User: What surface of the bacterial septation protein SpoVG does this nanobody cover?

Target: MSEELSLKVVRLHRFDGESKTKAFVDISLGDFIIKGLRVLEGKKGLFLGMPQEKAKDGKWYNAFYPITKEARQSLSDLVLAAYQE

Starting nanobody: EVQLVESGGGLVQAGDSLRLSCTASGRTFNLFSMAWFRQAPGKEREFVSVINILDGWTDYADSVRGRFSISADSAKNTVYLQMNSLKPEDTAVYYCAVGNWNYDDEVDDPSEYQHWGQGTQVTVSS

Here is the predicted structure of the unmutated complex.
Amino acid sequence: MSEELSLKVVRLHRFDGESKTKAFVDISLGDFIIKGLRVLEGKKGLFLGMPQEKAKDGKWYNAFYPITKEARQSLSDLVLAAYQE
Amino acid sequence: EVQLVESGGGLVQAGDSLRLSCTASGRTFNLFSMAWFRQAPGKEREFVSVINILDGWTDYADSVRGRFSISADSAKNTVYLQMNSLKPEDTAVYYCAVGNWNYDDEVDDPSEYQHWGQGTQVTVSS
């Protein structure tokens, strides 16, 4: 049985200016929506930030994340391609 | 509460090797990056190495690449730093840290790591 799920960008909201955050992105994973991905600008160019929740200790923890490098790369490529048109 | 305990530090001669260990206990909930940072007197804490315990991905600061090797034993919640060909400039307190799974640009940012150990001193004499 195939384990591949369809990934699509479903909303992309760009920010103007010099903020490190360049966009908020929502994706679909099959029949599910994942909100709150971010396109960020780092020293080596654009990269994808995962959705995070602030815990009671004041620190931010990833709420959704790939568990392999291949999955990370696929998701990043999808979102960054959409951001760059 | 997450606790990190480092061990394996000491005084060695230039060219020697040391192996540091860091064992995590408590709830490491969602924290899959385990990293080593170091801080020399009068300097800022700097990134040394990271491993993602889910897929085994690793990265190193340029100053240690080729000399240091990070590994993990996930059954023991332990990360190791094998330090070879030590130089006097490697002298520092070495800290273990755990944090979110991150991309390359964020692995060297201490603010991305939620819990830290007390540190272990490594001193390399010439």

Reply: Its CDR loops lie across the target's Lys44 loop, strands bearing Phe47 and Lys59 to Asn62, the Tyr65 loop and a helix carrying Arg72. Numbering is sequential along each chain, with no antibody scheme. Every structure and outcome here comes from computation, not from measured binding. Each trial is compared with the parent sequence, the best so far, which changes only when a variant beats it.

User: Binder Tyr103, in CDR3, rests against target Arg72. What does Tyr103Gln do?

Reply: It scores about level with the parent sequence. Glutamine still reaches that arginine, so the ring seems dispensable.

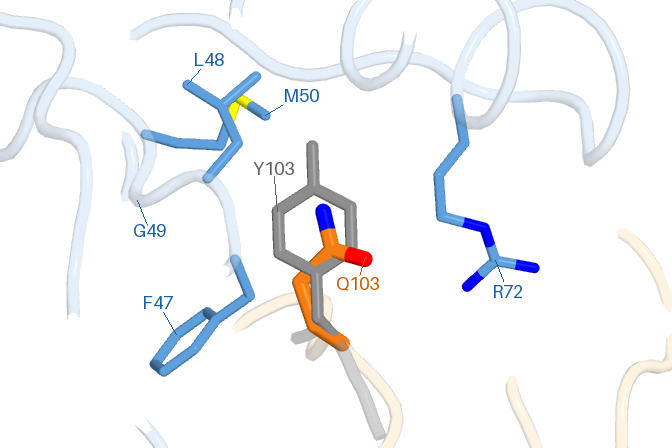
Tyr103Gln near target Phe47 and Arg72, with the old side chain gray, the new one orange and target residues blue. Only one of the repeated predictions is pictured each time, with dashes for its possible hydrogen bonds; the description keeps to bonds found in a majority of the models.

User: And Tyr103Ser, a smaller replacement for that same contact?

Reply: Again the prediction hardly moves. The variant cannot be placed reliably, however, so serine's contacts are unknown.

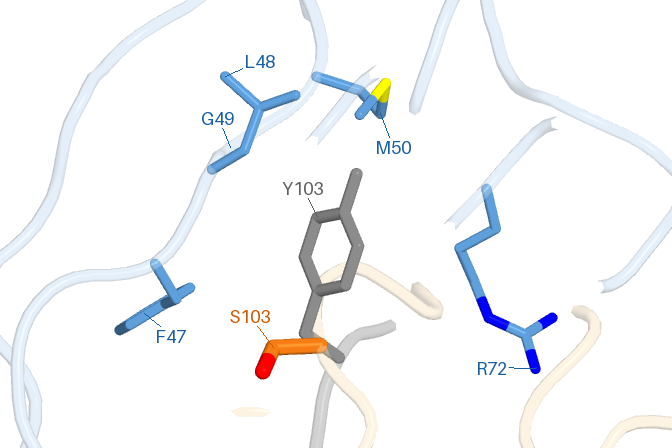
Tyr103Ser beside target Phe47, Leu48 and Arg72.

User: Binder Asn100, in CDR3, hydrogen-bonds to the backbone of target Trp60 and Asn62 and lies against Tyr61 and Asn62. How does Asn100Pro fare?

Reply: It comes out behind in the prediction, with no dependable binding geometry. Proline has no side-chain amide and constrains the loop, either of which could upset the pairing with the target strand.

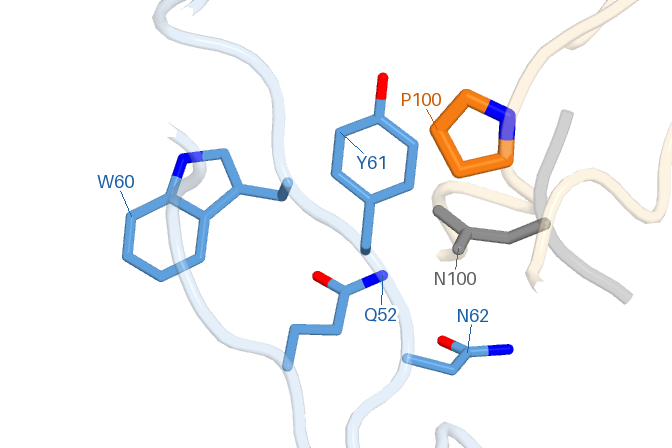
Asn100Pro with target Trp60, Tyr61 and Asn62.

User: What about Leu31Tyr + Tyr103Trp + Asp105Asn? Binder Leu31, in CDR1, touches target Tyr61, and Tyr103 meets target Arg72. Asp105, in CDR3, contacts target Phe47 and bonds to the Lys44 backbone.

Reply: This combination is expected to reduce affinity. Its placement is uncertain, and the loss cannot be assigned to any one mutation.

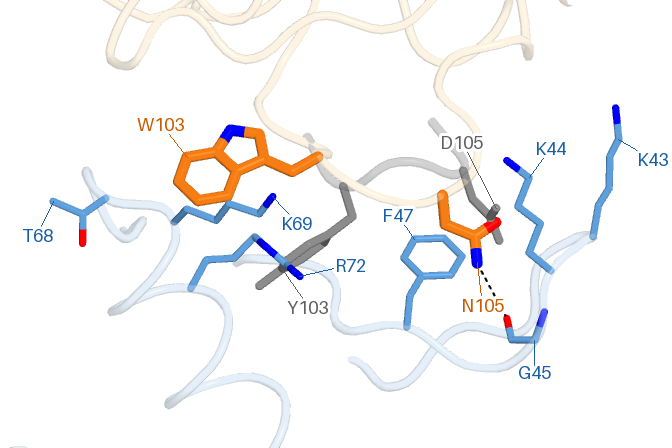
Tyr103Trp + Asp105Asn near target Lys44, Phe47 and Arg72.

User: Binder Asn30, in CDR1, bonds to the backbone of target Asn62 and touches Tyr65. What if it changes along with those two CDR3 residues, in Asn30Arg + Tyr103Met + Asp105Tyr?

Reply: Predicted binding is essentially unchanged. Binder Arg30 keeps the backbone bond and forms a salt bridge with target Glu53, while Met103 nestles against target Leu48, Met50 and Arg72. Binder Tyr105 retains target Phe47 but gives up the Lys44 bond. Gains and losses may cancel, and the parent sequence stays.

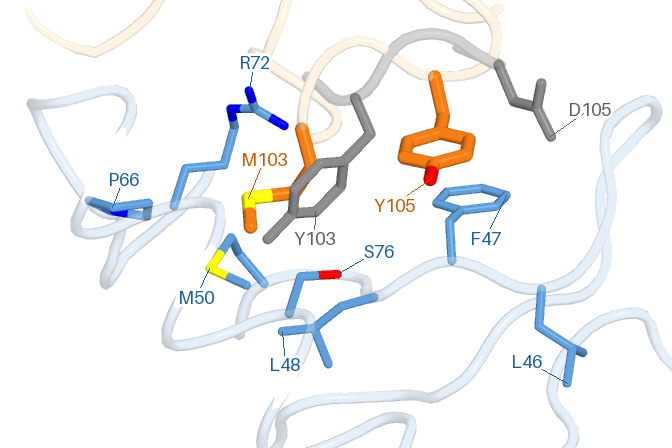
Tyr103Met + Asp105Tyr among target Phe47, Leu48, Met50 and Arg72.

User: What does Tyr103Trp do alone, replacing the tyrosine at target Arg72?

Reply: It comes out roughly even. Tryptophan leans on target Phe47 instead. The earlier loss with Leu31Tyr + Tyr103Trp + Asp105Asn therefore probably involves the other mutations.

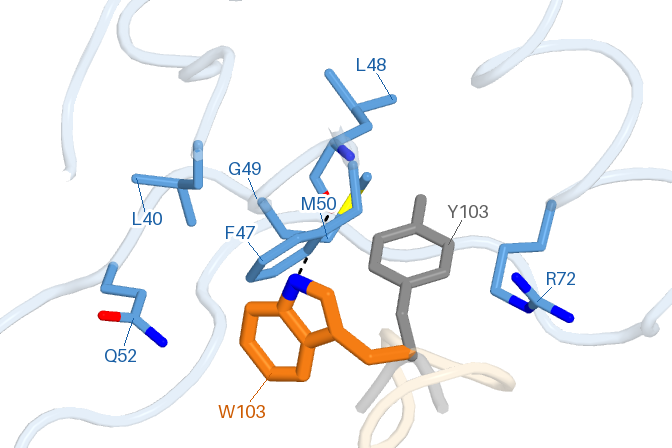
Tyr103Trp near target Phe47 and Arg72.

User: Binder Leu31 sits against target Tyr61. How about Leu31Ile?

Reply: That is expected to be a weaker binder, and no trustworthy pose emerges. Isoleucine is similarly hydrophobic but branches closer to the backbone, so leucine's shape may matter against the ring.

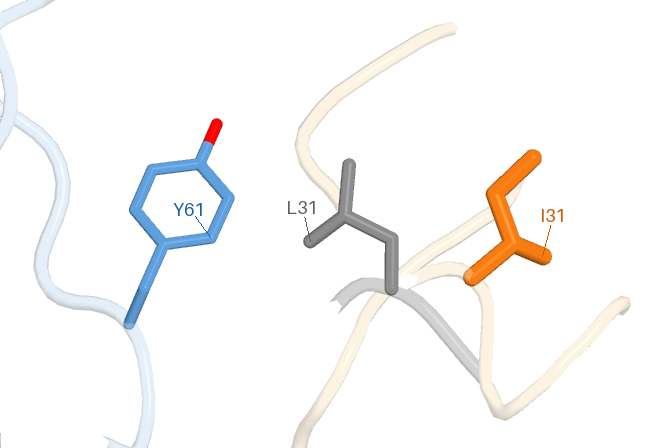
Leu31Ile beside target Tyr61.

User: And Asn30Gln, lengthening the binder residue that meets target Asn62 and Tyr65?

Reply: It scores about the same as the parent sequence. Glutamine touches target Tyr61 and Tyr65 without the Asn62 backbone bond, suggesting that this bond contributes little.

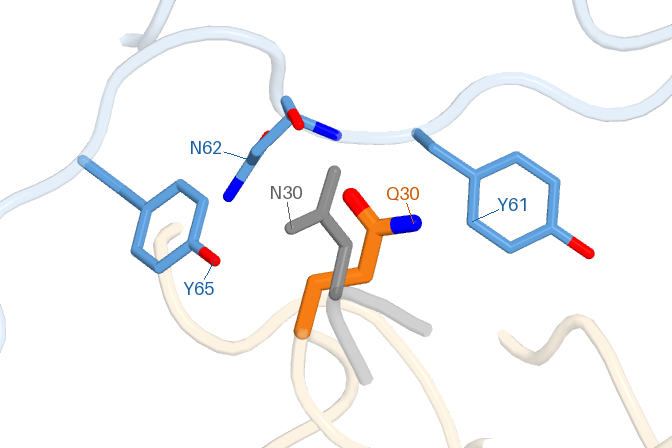
Asn30Gln with target Tyr61, Asn62 and Tyr65.

User: Consider Asn30Gly + Leu54Phe + Asp55Ser + Asn100Ile. In CDR2, binder Leu54 contacts target Ile67, and Asp55 grazes target Ile67 to Lys69. Both binder asparagines bond to the target's backbone.

Reply: The variant scores below the parent sequence and has no reliable pose. Losing the amide of binder Asn100 is a plausible cause, though the other mutations could contribute.

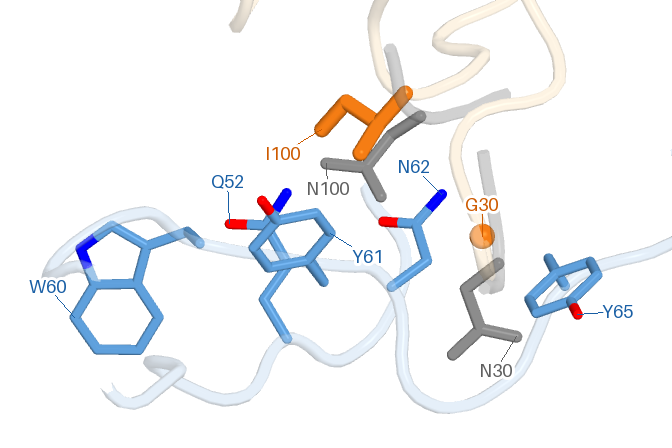
Asn30Gly + Asn100Ile near target Trp60, Tyr61, Asn62 and Tyr65.

User: What about Asn100Gly alone, at the binder position that bonds to target Trp60 and Asn62?

Reply: Affinity is expected to fall, and the geometry is again unresolved. Flexible glycine and rigid proline both lose out, which points to the missing asparagine side chain as the shared cause.

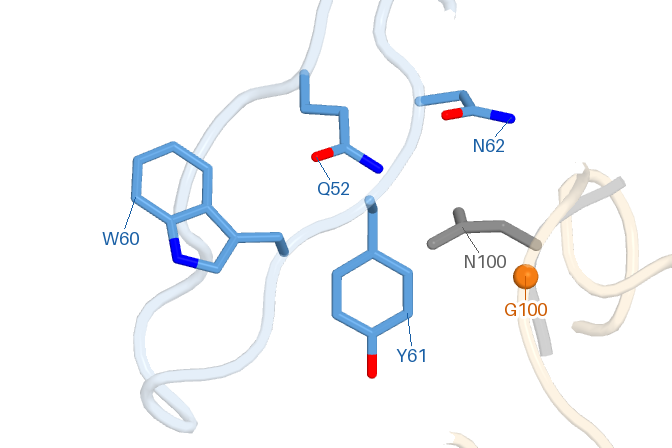
Asn100Gly facing target Trp60, Tyr61 and Asn62.

User: Binder Asp55 only brushes target Ile67, Thr68 and Lys69. What happens with Asp55Pro?

Reply: The prediction puts it behind, without a settled pose. Such light contacts do not explain the loss. Proline may distort CDR2, or the negative charge may be useful near this basic patch.

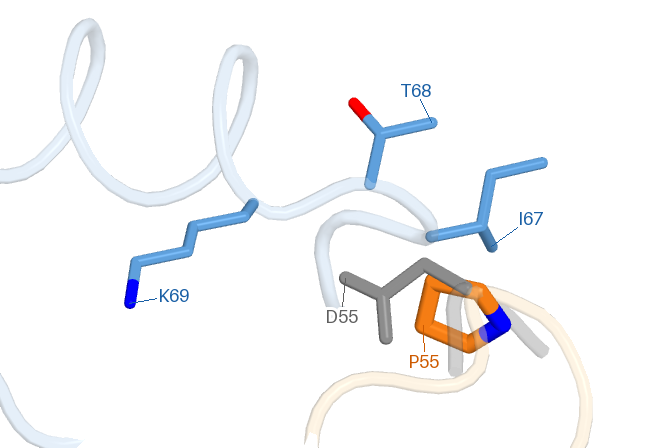
Asp55Pro, laid onto the parent sequence's pose, near target Ile67, Thr68 and Lys69.

User: How does Phe29Ile + Leu54Asp + Asn100Val + Tyr103Trp compare? Binder Phe29, in CDR1, has no lasting target contact. The others meet target Ile67, the Trp60 to Asn62 strand and Arg72, respectively.

Reply: It is expected to bind more weakly, and its placement is unclear. That fits the other replacements of binder Asn100, but putting a charge beside hydrophobic target Ile67 could also cost something.

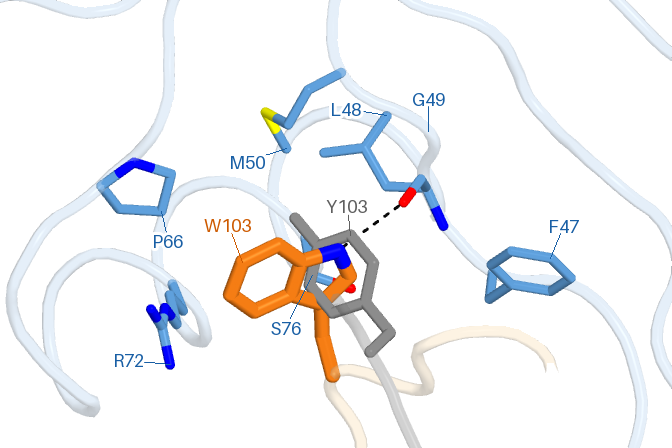
Tyr103Trp, one mutation of this set, near target Phe47, Pro66 and Arg72.

User: Take Phe29Glu + Trp101Asp + Tyr103His + Gln114Asn. Binder Phe29 lacks a steady partner, and Tyr103 touches target Arg72. In CDR3, Trp101 lies on target Pro66 and Arg72, while Gln114 contacts target Lys59 and Tyr61 and hydrogen-bonds with Lys59 and Trp60.

Reply: This set comes out ahead in the prediction and becomes the parent sequence. Binder Asp101 forms a salt bridge with target Arg72, as does binder Asp55, which also touches target Lys69. Binder Asn114 preserves the hydrogen bonds and the contact with target Tyr61, while binder Glu29 and His103 make no persistent contact. Pairing acids with the arginine is a likely benefit, but no mutation is isolated.

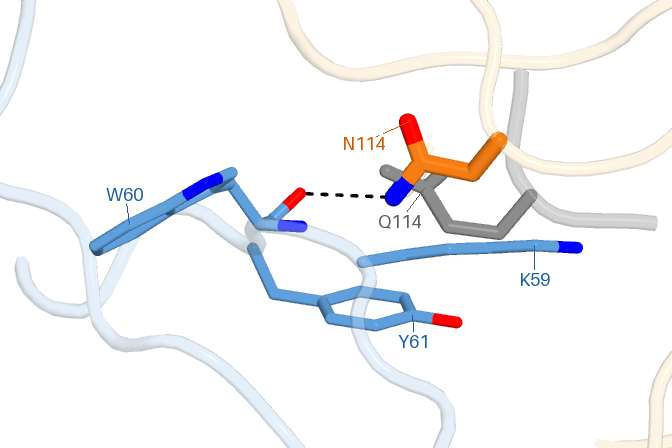
Gln114Asn alongside target Lys59, Trp60 and Tyr61.

User: In this parent sequence, binder Asn30 touches just target Tyr65. What does Asn30Gly do?

Reply: It is expected to enhance affinity and is carried forward. Glycine scarcely reaches the tyrosine, so contacts do not explain the gain; CDR1 may benefit from more backbone freedom. The earlier set containing this mutation may have suffered from its other changes or its different parent sequence.

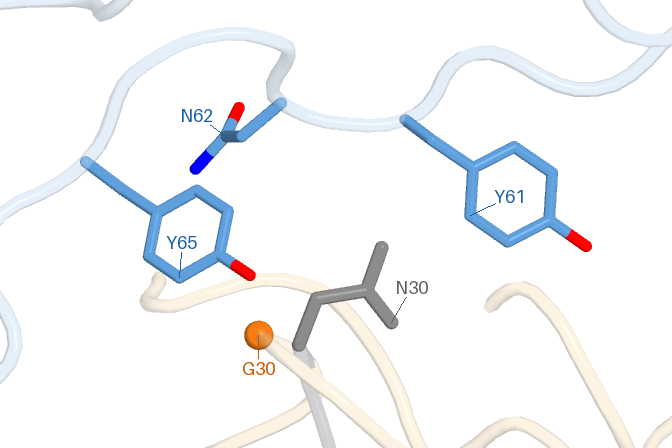
Asn30Gly near target Tyr61, Asn62 and Tyr65.

User: And Met34Arg + Ile53Thr + Asp105Glu? Binder Met34 in CDR1 and Ile53 in CDR2 have no steady target partners. Asp105 now touches target Gly42 and Lys43, bonding to the Lys43 backbone.

Reply: The combination scores above the parent sequence and replaces it. Binder Glu105 bonds to the backbone of both target Lys43 and Lys44 and reaches Phe47. Binder Asp104 gains a salt bridge with target Lys44, and binder His103 and His115 meet target Arg72 and Tyr61, respectively. The longer acid may suit the lysine loop, although binder Arg34 and Thr53, still without stable contacts, could help indirectly.

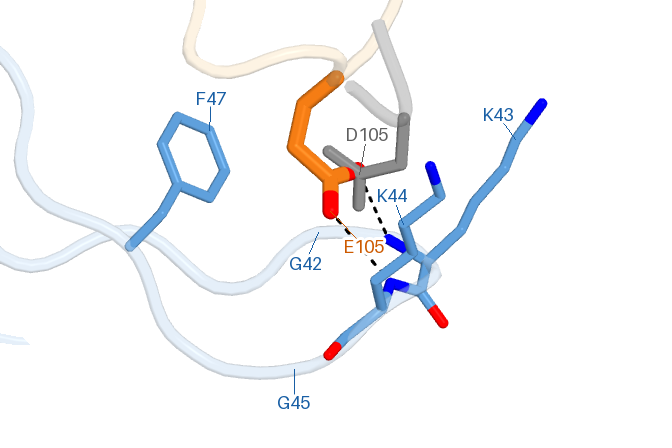
Asp105Glu by target Gly42, Lys43, Lys44 and Phe47.

User: Binder Asn114 bonds to the backbone of target Trp60, bonds through its own backbone to target Lys59, and touches target Tyr61. What about Asn114Phe?

Reply: It falls far behind in the prediction. Phenylalanine lies against all three residues and keeps the Lys59 bond, but the Trp60 bond disappears. Binder Asp101, Asp104 and His115 also lose contacts. An amide, whether glutamine or asparagine, seems to suit this strand in a way a bulky nonpolar ring cannot.

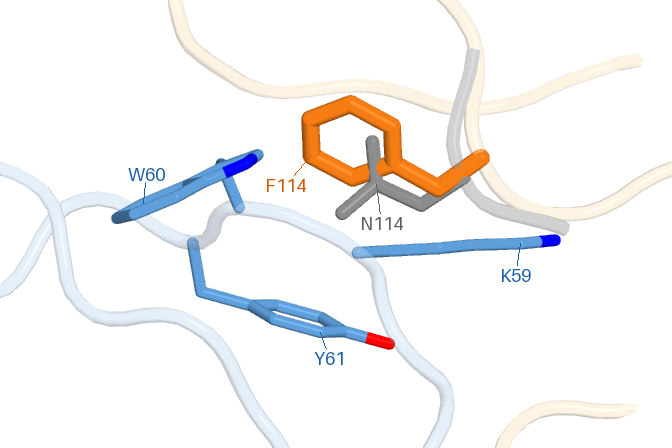
Asn114Phe against target Lys59, Trp60 and Tyr61.

User: Binder Asn102, in CDR3, only skims target Phe47. How does Asn102Leu fare?

Reply: It is expected to be a stronger binder and is kept. Leucine itself makes no lasting target contact. Binder Asp104 trades its salt bridge with target Lys44 for contact with Gly42 and a bond to the Lys43 backbone. Binder Glu105 lets go of target Lys44, and binder Leu54 gains target Lys69. The benefit is probably indirect, perhaps through a reshaped CDR3.

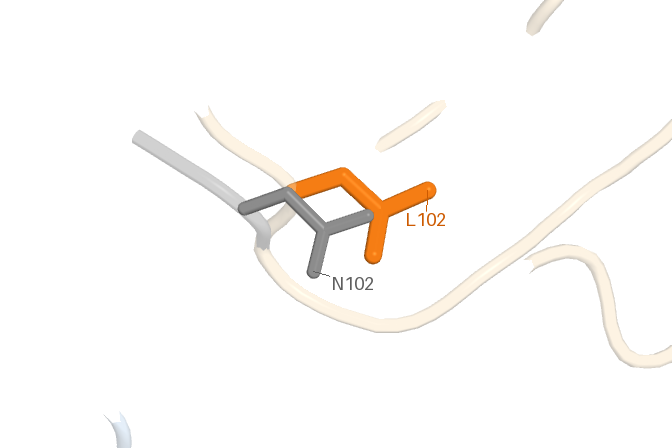
Asn102Leu, with no target residue close enough to be drawn.

User: Which design is best overall?

Reply: The one carrying Phe29Glu + Asn30Gly + Met34Arg + Ile53Thr + Trp101Asp + Asn102Leu + Tyr103His + Asp105Glu + Gln114Asn. It scores far above the starting nanobody, and its interface is predicted with confidence.

Final nanobody: EVQLVESGGGLVQAGDSLRLSCTASGRTEGLFSRAWFRQAPGKEREFVSVINTLDGWTDYADSVRGRFSISADSAKNTVYLQMNSLKPEDTAVYYCAVGNDLHDEEVDDPSEYNHWGQGTQVTVSS

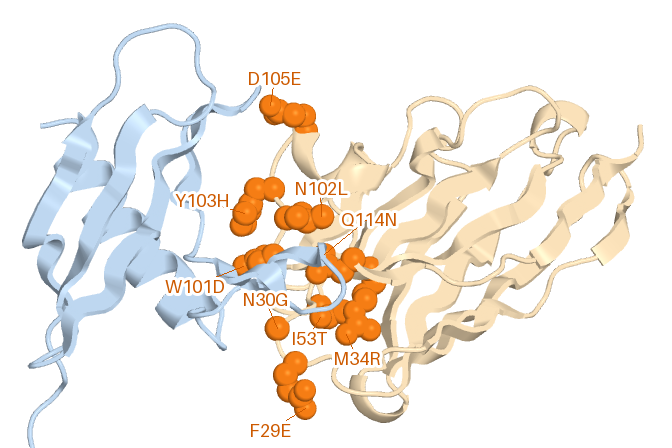
The whole final complex, with the target pale blue, the binder pale orange and side chains that differ from the start as orange spheres.

User: So what does this target want from a binder?

Reply: The predictions favor small amides along the target's Trp60 to Asn62 strand, where binder Asn100 and Asn114 bond to exposed backbone. Hydrophobic side chains sit beside them, with binder Leu31 on target Tyr61, Phe32 on target Tyr65 and Leu54 on target Ile67. Of these, only Leu31 is tested alone.

They also favor acids facing the target's basic patches, although that evidence comes largely from combined mutations. Binder Asp55 and Asp101 pair with target Arg72, binder Asp104 and Glu105 engage the backbone of the target's Lys43 loop, and binder Glu106 pairs with target Lys20. Binder position 103 tolerates varied side chains, while glycine at 30 and leucine at 102 appear to help indirectly.

In the binder, the predictions argue against replacing Asn100, or putting phenylalanine at 114, isoleucine at 31 or proline at 55.